Student: What is the target, and where does the antibody sit on it?

Tutor: It is a carboxymuconolactone decarboxylase-like domain-containing protein from Burkholderiales. The site is mostly helical, with some loops and many charged side chains. All structures and binding effects discussed here are computed, not measured.

Student: The target sequence is: MTQKPDDFTEIGDKTRRTIIGDEYVDPMLASLSPFDREWQKYLNNELWGRTWARGVLSHQQLSLINLGMLAGLGRMEEFELHFRIALKRTKVPLAQLREVLMHLSFYCGVPVGRDCFAIARRILKEENIDLTELEGTP

The starting antibody Fv is: VH: QVQLVQSGAEVKKPGASVKVSCKASGYIFPNYEMHWVRQAPGQGLEWMGYIMVDSGTTEYNQKFKDRVTMTRDTSTSTVYMELSSLRSEDTAVYYCARPEIVGDGFEYWGQGTLVTVSS VL: DVVMTQSPLSLPVTLGQPASISCRSSQSLVRSKGNTYLHWFQQRPGQSPRRLIYKVSNRDSGVPDRFSGSGSGTDFTLKISRVEAEDVGVYYCSQENVRTVTFGGGTKVEIK

The two are predicted to dock like this:
């Protein structure tokens, strides 16, 4: 049986908490059962400790990739989560958030793009985001 | 252990520019953002903005937007803050500050760099 | 543009007595997920600021339990149950709203 090095546990936990936030991590950990505890341990090490922490792509670049993939797969609940992450935690510039949604509208279809823009508009309003910097940009 | 070590004190004339450095150690430099906060003598703390170290993207307090530039050099694990068109009211101690977890405030602070702007 | 107002500006306290510092925001700090990104920092004379309390009530590592934070909405409080000589300094609240940070004006705690 091959086990992952324990040195990713701490890095994975810090990375996960930075990216998705304590408000998601703490309840999830408190609700673990024997059925899913090992799966969450594996995600912590491999997804958060290794993949997000590799450093070849920035966290912002990983956020943009996730937005495109989730929109293309029609996973709108996860798209919403990752748009919030990109806005609040990896702090993707607003113009780039708009740009990725514009781009995916033509590779995933205009109706998918419309849904993504509707989700984004709602979140931007909820968080009272100042959109002034977008005035005067392409 | 996380350390943020800033460059030494500077004296500048009005209209000049200053570039303060903040050298990071004890952690994986690109994984964390860096903020700058200043404090005029006898005054409170004033947030200036941040740089996302891995991407190089920035967001600045509107007050400084036209005069501040933040950059980084990943090969030396150093963040820079440059403030141009200096005025006497820019006399302050300038701090770099780093969160551990985004949203939890600033767990780590540099020692501060005094910039004095006088004619 | 969230404005953070601290009171009092100066707080002389007798050693061993409690101290209470108020921080008020110009708008509610309640967000969609319930977290309130309201923090407290201590700056001792001649030193860099130090985080004391994050997200209203969570004490930072190494912060004595005589420090506590509380509050919600627009009104927040930092309490020191028994002031010690080492507590002299200026205390700042701060808020983080998504991408920006604002600080309160500071409260100077001194021993009278």
């Amino acid at each position: 049986m091959t086990q992952k090095p324990d040195d990713f546990t701490e890095i994975g936990d810090k990375t996960r908490r930075t990216i998705i936030g304590d408000e998601y991590v703490d309840p999830m950990l408190a609700s673990l059962s024997p059925f899913d505890r090992e799966w969450q341990k594996y995600l912590n090490n491999e997804l958060w400790g290794r993949t997000w922490a590799r450093g070849v792509l920035s966290h912002q670049q990983l956020s943009l990739i996730n937005l495109g993939m989730l929109a293309g797969l029609g996973r709108m609940e996860e798209f919403e989560l990752h748009f919030r992450i990109a806005l609040k935690r990896t702090k993707v510039p607003l113009a780039q958030l708009r740009e990725v949604l514009m781009h995916l509208s033509f590779y995933c279809g205009v109706p998918v793009g419309r849904d993504c823009f509707a989700i984004a508009r709602r979140i931007l309003k909820e968080e009272n985001i100042d959109l002034t910097e977008l005035e005067g940009t392409p | 252990q996380v350390q943020l070590v800033q460059s030494g004190a500077e004296v500048k004339k009005p209209g000049a520019s200053v570039k303060v450095s903040c050298k990071a150690s004890g952690y994986i430099f690109p994984n964390y953002e860096m903020h700058w906060v200043r404090q005029a003598p006898g005054q409170g703390l004033e947030w200036m903005g941040y740089i996302m170290v891995d991407s190089g993207t920035t967001e600045y307090n509107q007050k400084f937007k036209d005069r501040v530039t933040m950059t980084r050099d990943t090969s030396t694990s150093t963040v820079y803050m440059e403030l141009s068109s200096l005025r006497s009211e820019d006399t302050a101690v300038y701090y770099c500050a780093r969160p551990e977890i985004v949203g939890d405030g600033f767990e780590y602070w540099g020692q501060g760099t005094l910039v004095t702007v006088s004619s | 543009d969230v404005v953070m107002t601290q009171s009092p500006l100066s707080l002389p306290v007798t050693l061993g007595q409690p101290a209470s510092i108020s921080c008020r925001s110009s708008q509610s700090l309640v967000r969609s997920k319930g977290n309130t990104y309201l923090h407290w920092f201590q700056q001792r004379p001649g030193q860099s600021p130090r985080r004391l309390i994050y997200k209203v009530s969570n004490r930072d590592s190494g912060v004595p339990d005589r420090f506590s934070g509380s509050g919600s909405g627009t009104d927040f409080t930092l309490k020191i149950s028994r002031v010690e000589a080492e507590d002299v300094g200026v205390y700042y609240c701060s808020q983080e709203n998504v991408r920006t940070v604002t600080f309160g004006g500071g409260t100077k705690v001194e021993i009278k």

Numbering is sequential along each chain, with HC and LC marking the antibody's heavy and light chains. What does HC N31M/Y32E do?

Tutor: It is predicted to boost binding and becomes the baseline, the design that further changes build on. In CDR-H1, the asparagine grazes target H59, while methionine finds no steady partner in this model. The tyrosine's faint contact with target K14 gives way to a faint glutamate contact with T18. These contacts do not explain the gain.

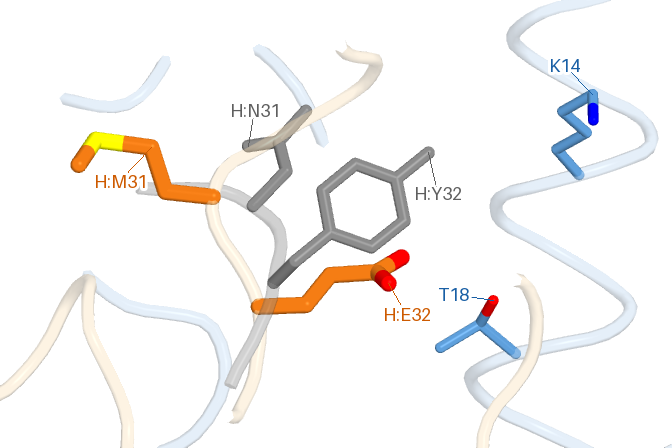
HC N31M/Y32E near target K14 and T18, with old side chains gray, new ones orange and target residues blue. Throughout, dashed lines are the polar contacts of just the one model drawn; the description keeps to bonds found in a majority of the models.

Student: What about HC F29L with LC G34R?

Tutor: That candidate scores level with the baseline, which stays. HC F29 rests against target I11 and K14, whereas the smaller leucine keeps only K14. Neither glycine nor arginine at LC 34 holds a steady contact.

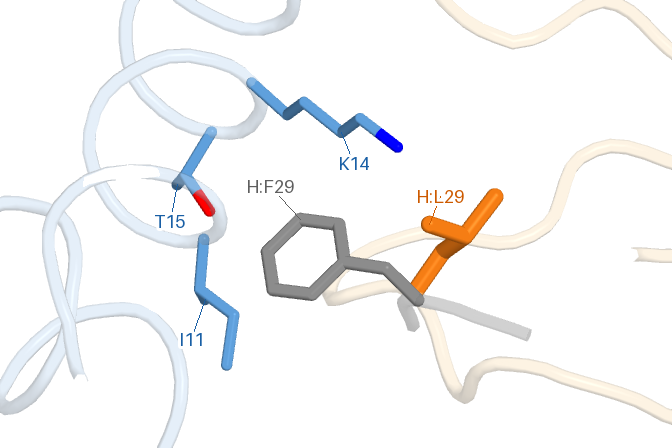
HC F29L near target I11, K14 and T15.

Student: And HC V102L?

Tutor: It is predicted to impair binding and is dropped. Both side chains pack against target T18 and R89, but with leucine the backbone hydrogen bond to R89 disappears, as does the contact between HC I101 and target R17. The longer side chain may shift CDR-H3.

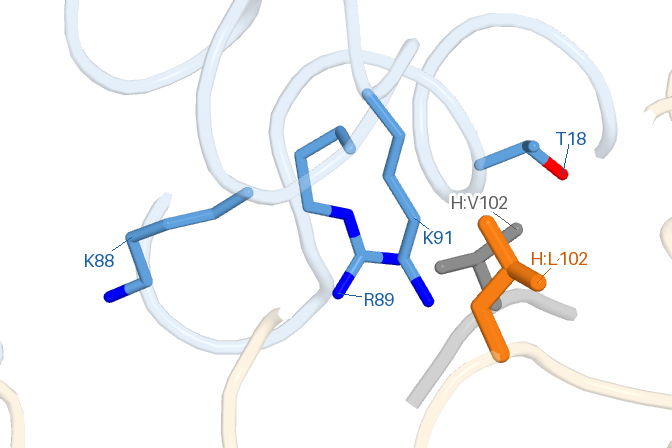
HC V102L near target T18, K88, R89 and K91.

Student: How does HC S55D/I101T fare?

Tutor: It underperforms in silico, so the baseline stands. In CDR-H2, aspartate touches target S58 and Q60 but lacks serine's hydrogen bond to Q60, and neighboring HC D54 lets go of target S58 and H59. In CDR-H3, threonine loses isoleucine's packing against target R17. Either change could be responsible.

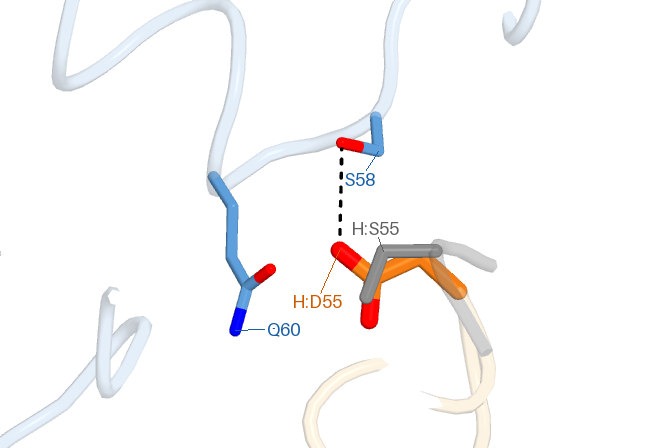
HC S55D near target S58 and Q60.

Student: What happens with HC E33D/D54I?

Tutor: It scores far below the baseline and is discarded. HC E33 forms a salt bridge with target K91, while HC D54 lies against target S58 and hydrogen-bonds to the H59 backbone. The candidate cannot be placed reliably, so its contacts are unknown. Aspartate may be too short for the bridge, and isoleucine's side chain cannot hydrogen-bond.

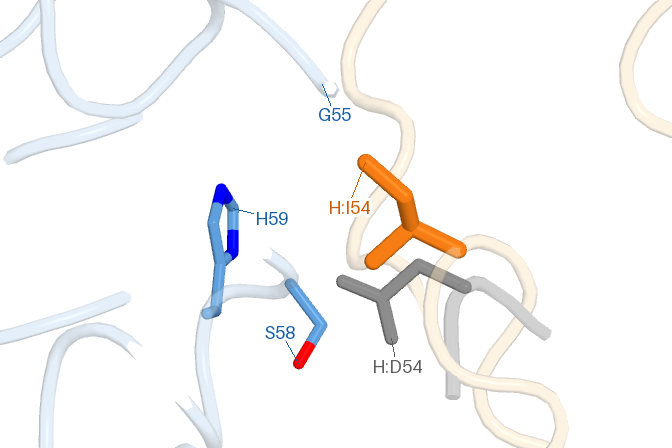
HC D54I near target G55, S58 and H59.

Student: And LC K33I/K55G?

Tutor: It is predicted to diminish binding and is not kept. Isoleucine at LC 33 retains the contact with target Y24 and adds R84, but glycine at LC 55 removes a CDR-L2 salt bridge to target D22. HC V102 also leaves target T18. Those losses plausibly outweigh the added packing.

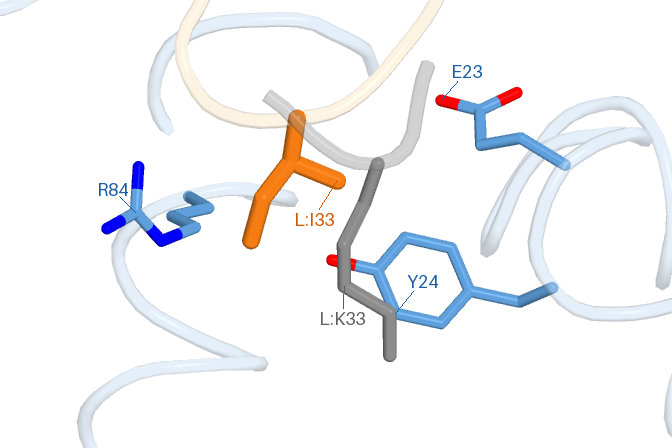
LC K33I near target E23, Y24 and R84.

Student: What does LC G34R do alone?

Tutor: Predicted binding is about the same, so the baseline remains. Like glycine, the arginine finds no lasting target partner from this spot in CDR-L1.

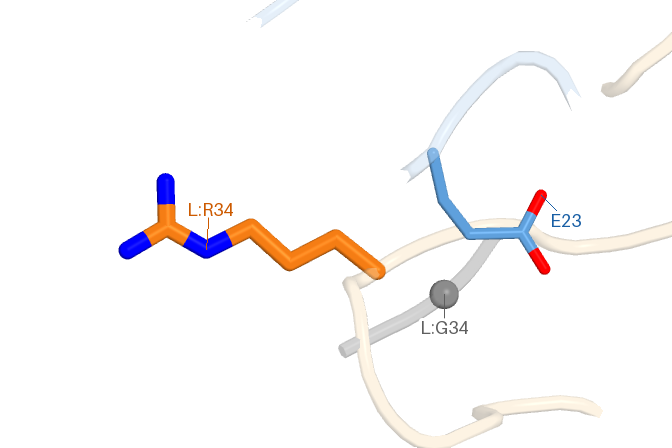
LC G34R near target E23.

Student: How about HC Y50P with LC R31E?

Tutor: It roughly ties the baseline in silico and is set aside. Proline gives up tyrosine's packing against target K91. At LC 31, reversing the charge trades a salt bridge with target E127 for one with K88, and an unfavorable neighbor, K88, for E23 and E127. This mixed patch seems to offer either charge both attraction and repulsion.

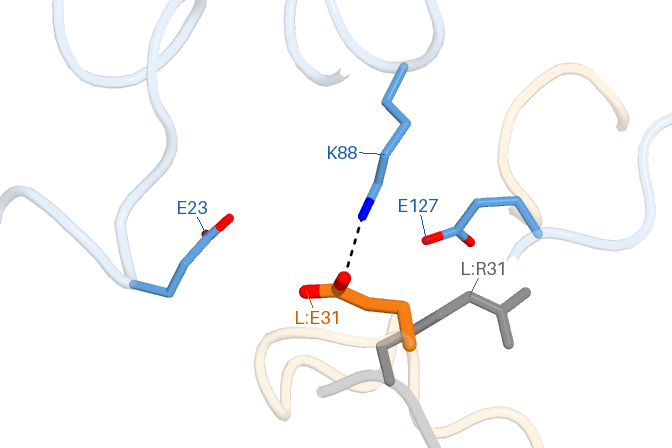
LC R31E near target E23, K88 and E127.

Student: And HC Y50F with LC G34R?

Tutor: This pair is predicted to improve binding, and both changes enter the baseline. Phenylalanine keeps the CDR-H2 ring against target K91 while shedding the hydroxyl, and the arginine only brushes target E23 and P27. Since LC G34R alone is neutral, HC Y50F probably makes the difference, though the two may cooperate. A less polar ring may better suit the lysine's hydrocarbon stem.

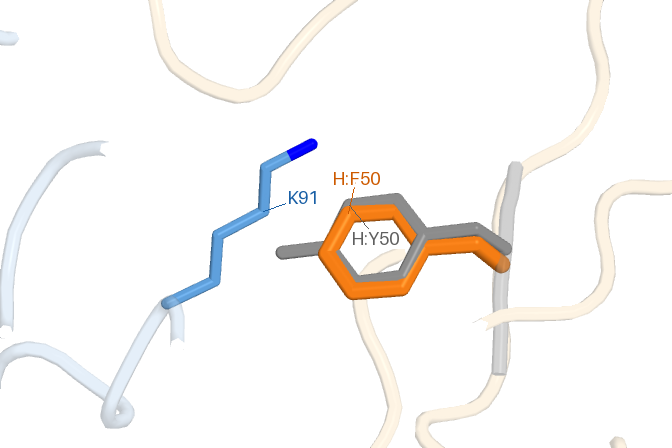
HC Y50F near target K91.

Student: What comes of HC S55H with LC K33L?

Tutor: It is predicted to destabilize the complex greatly and is rejected. Histidine preserves the hydrogen bond to target Q60, yet HC D54 loses its bond to the target H59 backbone. Leucine keeps lysine's contact with target E23 but not Y24. Both candidates that replace HC S55 disturb HC D54, hinting that this turn needs a small residue, though neither isolates the effect.

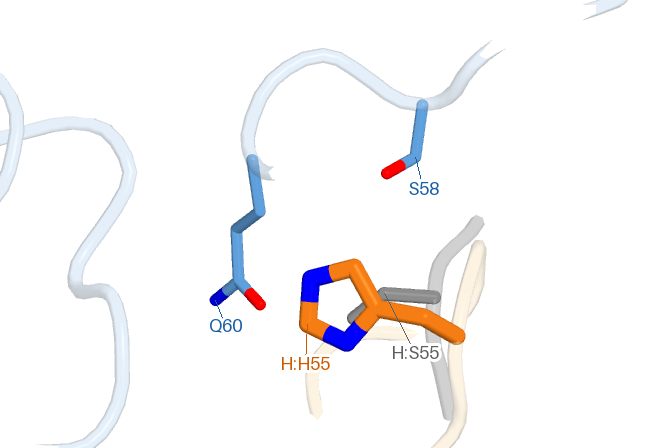
HC S55H near target S58 and Q60.

Student: And HC E32D with LC R31K?

Tutor: It scores on a par with the baseline, which holds. In the current baseline model, HC E32 hydrogen-bonds to target H59, a contact the shorter aspartate loses. Lysine at LC 31 forms a salt bridge with target E127, which arginine only skims here. Gain and loss may cancel.

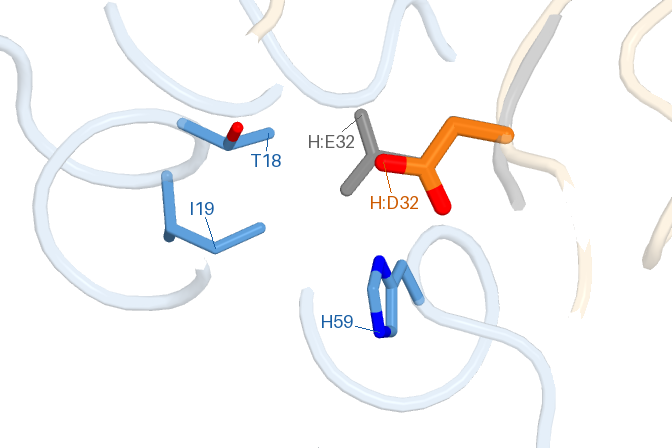
HC E32D near target T18, I19 and H59.

Student: What does HC E33H do?

Tutor: It underperforms severely in silico and is dropped. Histidine lacks the negative charge that pairs with target K91, and no trustworthy bound arrangement emerges. As a lone change, it suggests that this salt bridge is an anchor.

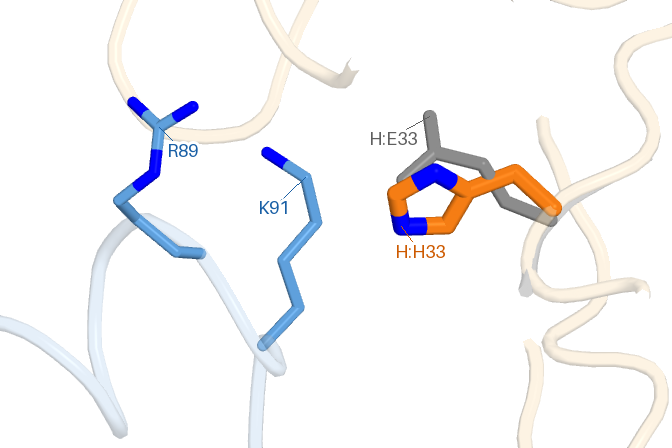
HC E33H near target R89 and K91.

Student: How about HC I101P?

Tutor: It scores below the baseline and is not adopted. Isoleucine lies against target R17 and T18, and proline holds neither. HC V102 also loses its packing on target T18 and R89, and LC K55 its bridge to target D22. Proline's constrained backbone may reshape CDR-H3.

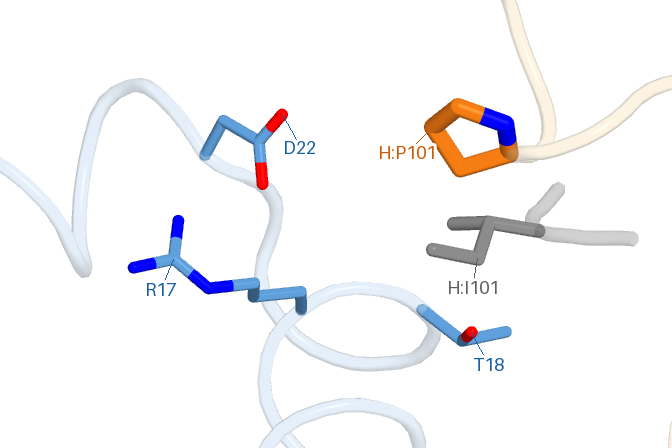
HC I101P near target R17, T18 and D22.

Student: And LC Y37E?

Tutor: It is predicted to stabilize the complex and joins the baseline. Tyrosine's hydrogen bond to target R89 is replaced by a salt bridge to K88. Elsewhere, HC M52 gains packing on target K91, LC K33 on target R84, and LC R34 on target E23. Some contacts go, including the bridge from LC K55 to target D22, but an acid appears to suit this basic stretch.

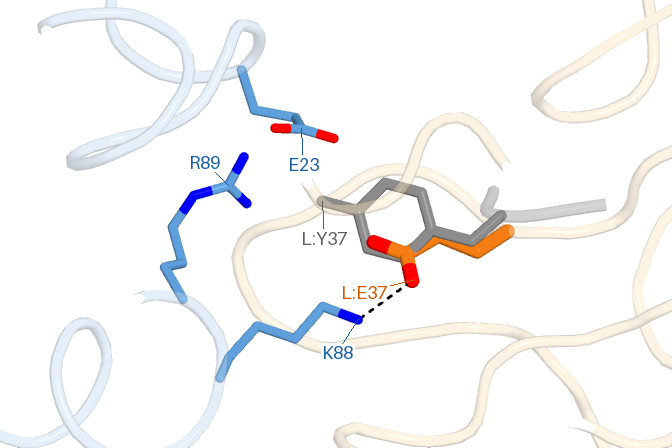
LC Y37E near target E23, K88 and R89.

Student: What about HC E32Y with LC K33Y?

Tutor: Predicted binding hardly moves, and the baseline stays. HC E32 has no steady partner in this model, and the restored tyrosine merely grazes target K14. At LC 33, tyrosine leans on target R84 as lysine does, so little changes at either position.

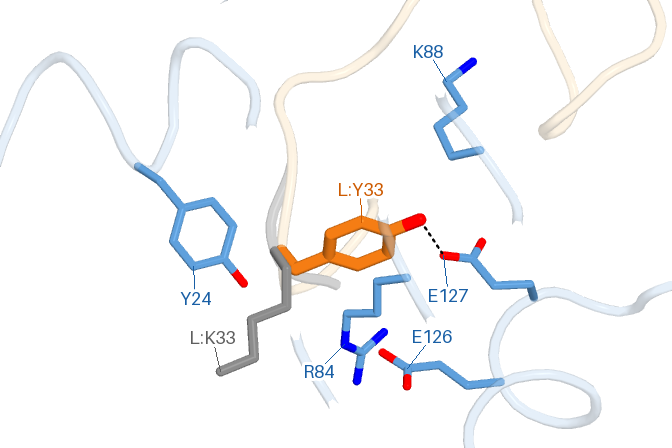
LC K33Y near target Y24, R84, K88, E126 and E127.

Student: Which design comes out best overall?

Tutor: The one carrying HC N31M/Y32E/Y50F and LC G34R/Y37E. It far outperforms the start in silico, with a confidently modelled interface. Its sequence is: VH: QVQLVQSGAEVKKPGASVKVSCKASGYIFPMEEMHWVRQAPGQGLEWMGFIMVDSGTTEYNQKFKDRVTMTRDTSTSTVYMELSSLRSEDTAVYYCARPEIVGDGFEYWGQGTLVTVSS VL: DVVMTQSPLSLPVTLGQPASISCRSSQSLVRSKRNTELHWFQQRPGQSPRRLIYKVSNRDSGVPDRFSGSGSGTDFTLKISRVEAEDVGVYYCSQENVRTVTFGGGTKVEIK

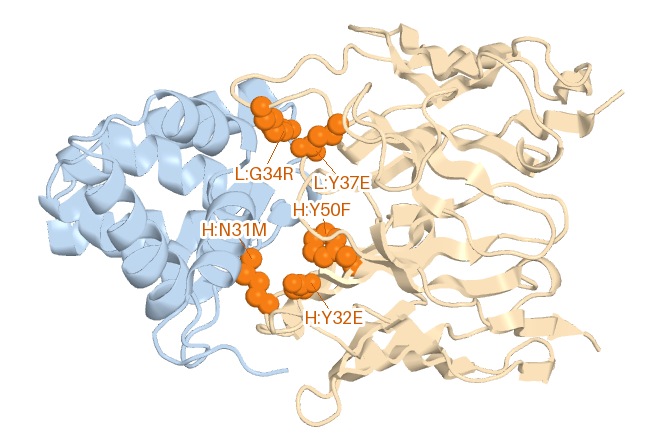
The final complex, with the target pale blue, the binder pale orange and side chains that differ from the start as orange spheres.

Student: So what does this target want from a binder?

Tutor: The predictions favor acids facing its lysines: HC E33 at target K91, LC E37 at target K88, LC E96 at both, and HC E100 at target K14, although the latter two are never varied. They also favor nonpolar packing, with HC F50 and HC M52 on target K91. In the final model, HC M31 reaches target I19, H59 and T90, and LC R34 bridges to target E127.

They favor keeping HC D54 and a small hydrogen-bonding HC S55 beside target H59 and Q60, branched hydrophobic HC I101 and HC V102 against target R17 and R89, and probably a positive LC K55 near target D22 and E23. HC 32 and LC 31 look more tolerant. The changes they suggest avoiding are replacing HC E33, enlarging HC S55 or HC V102, and putting proline at HC 101.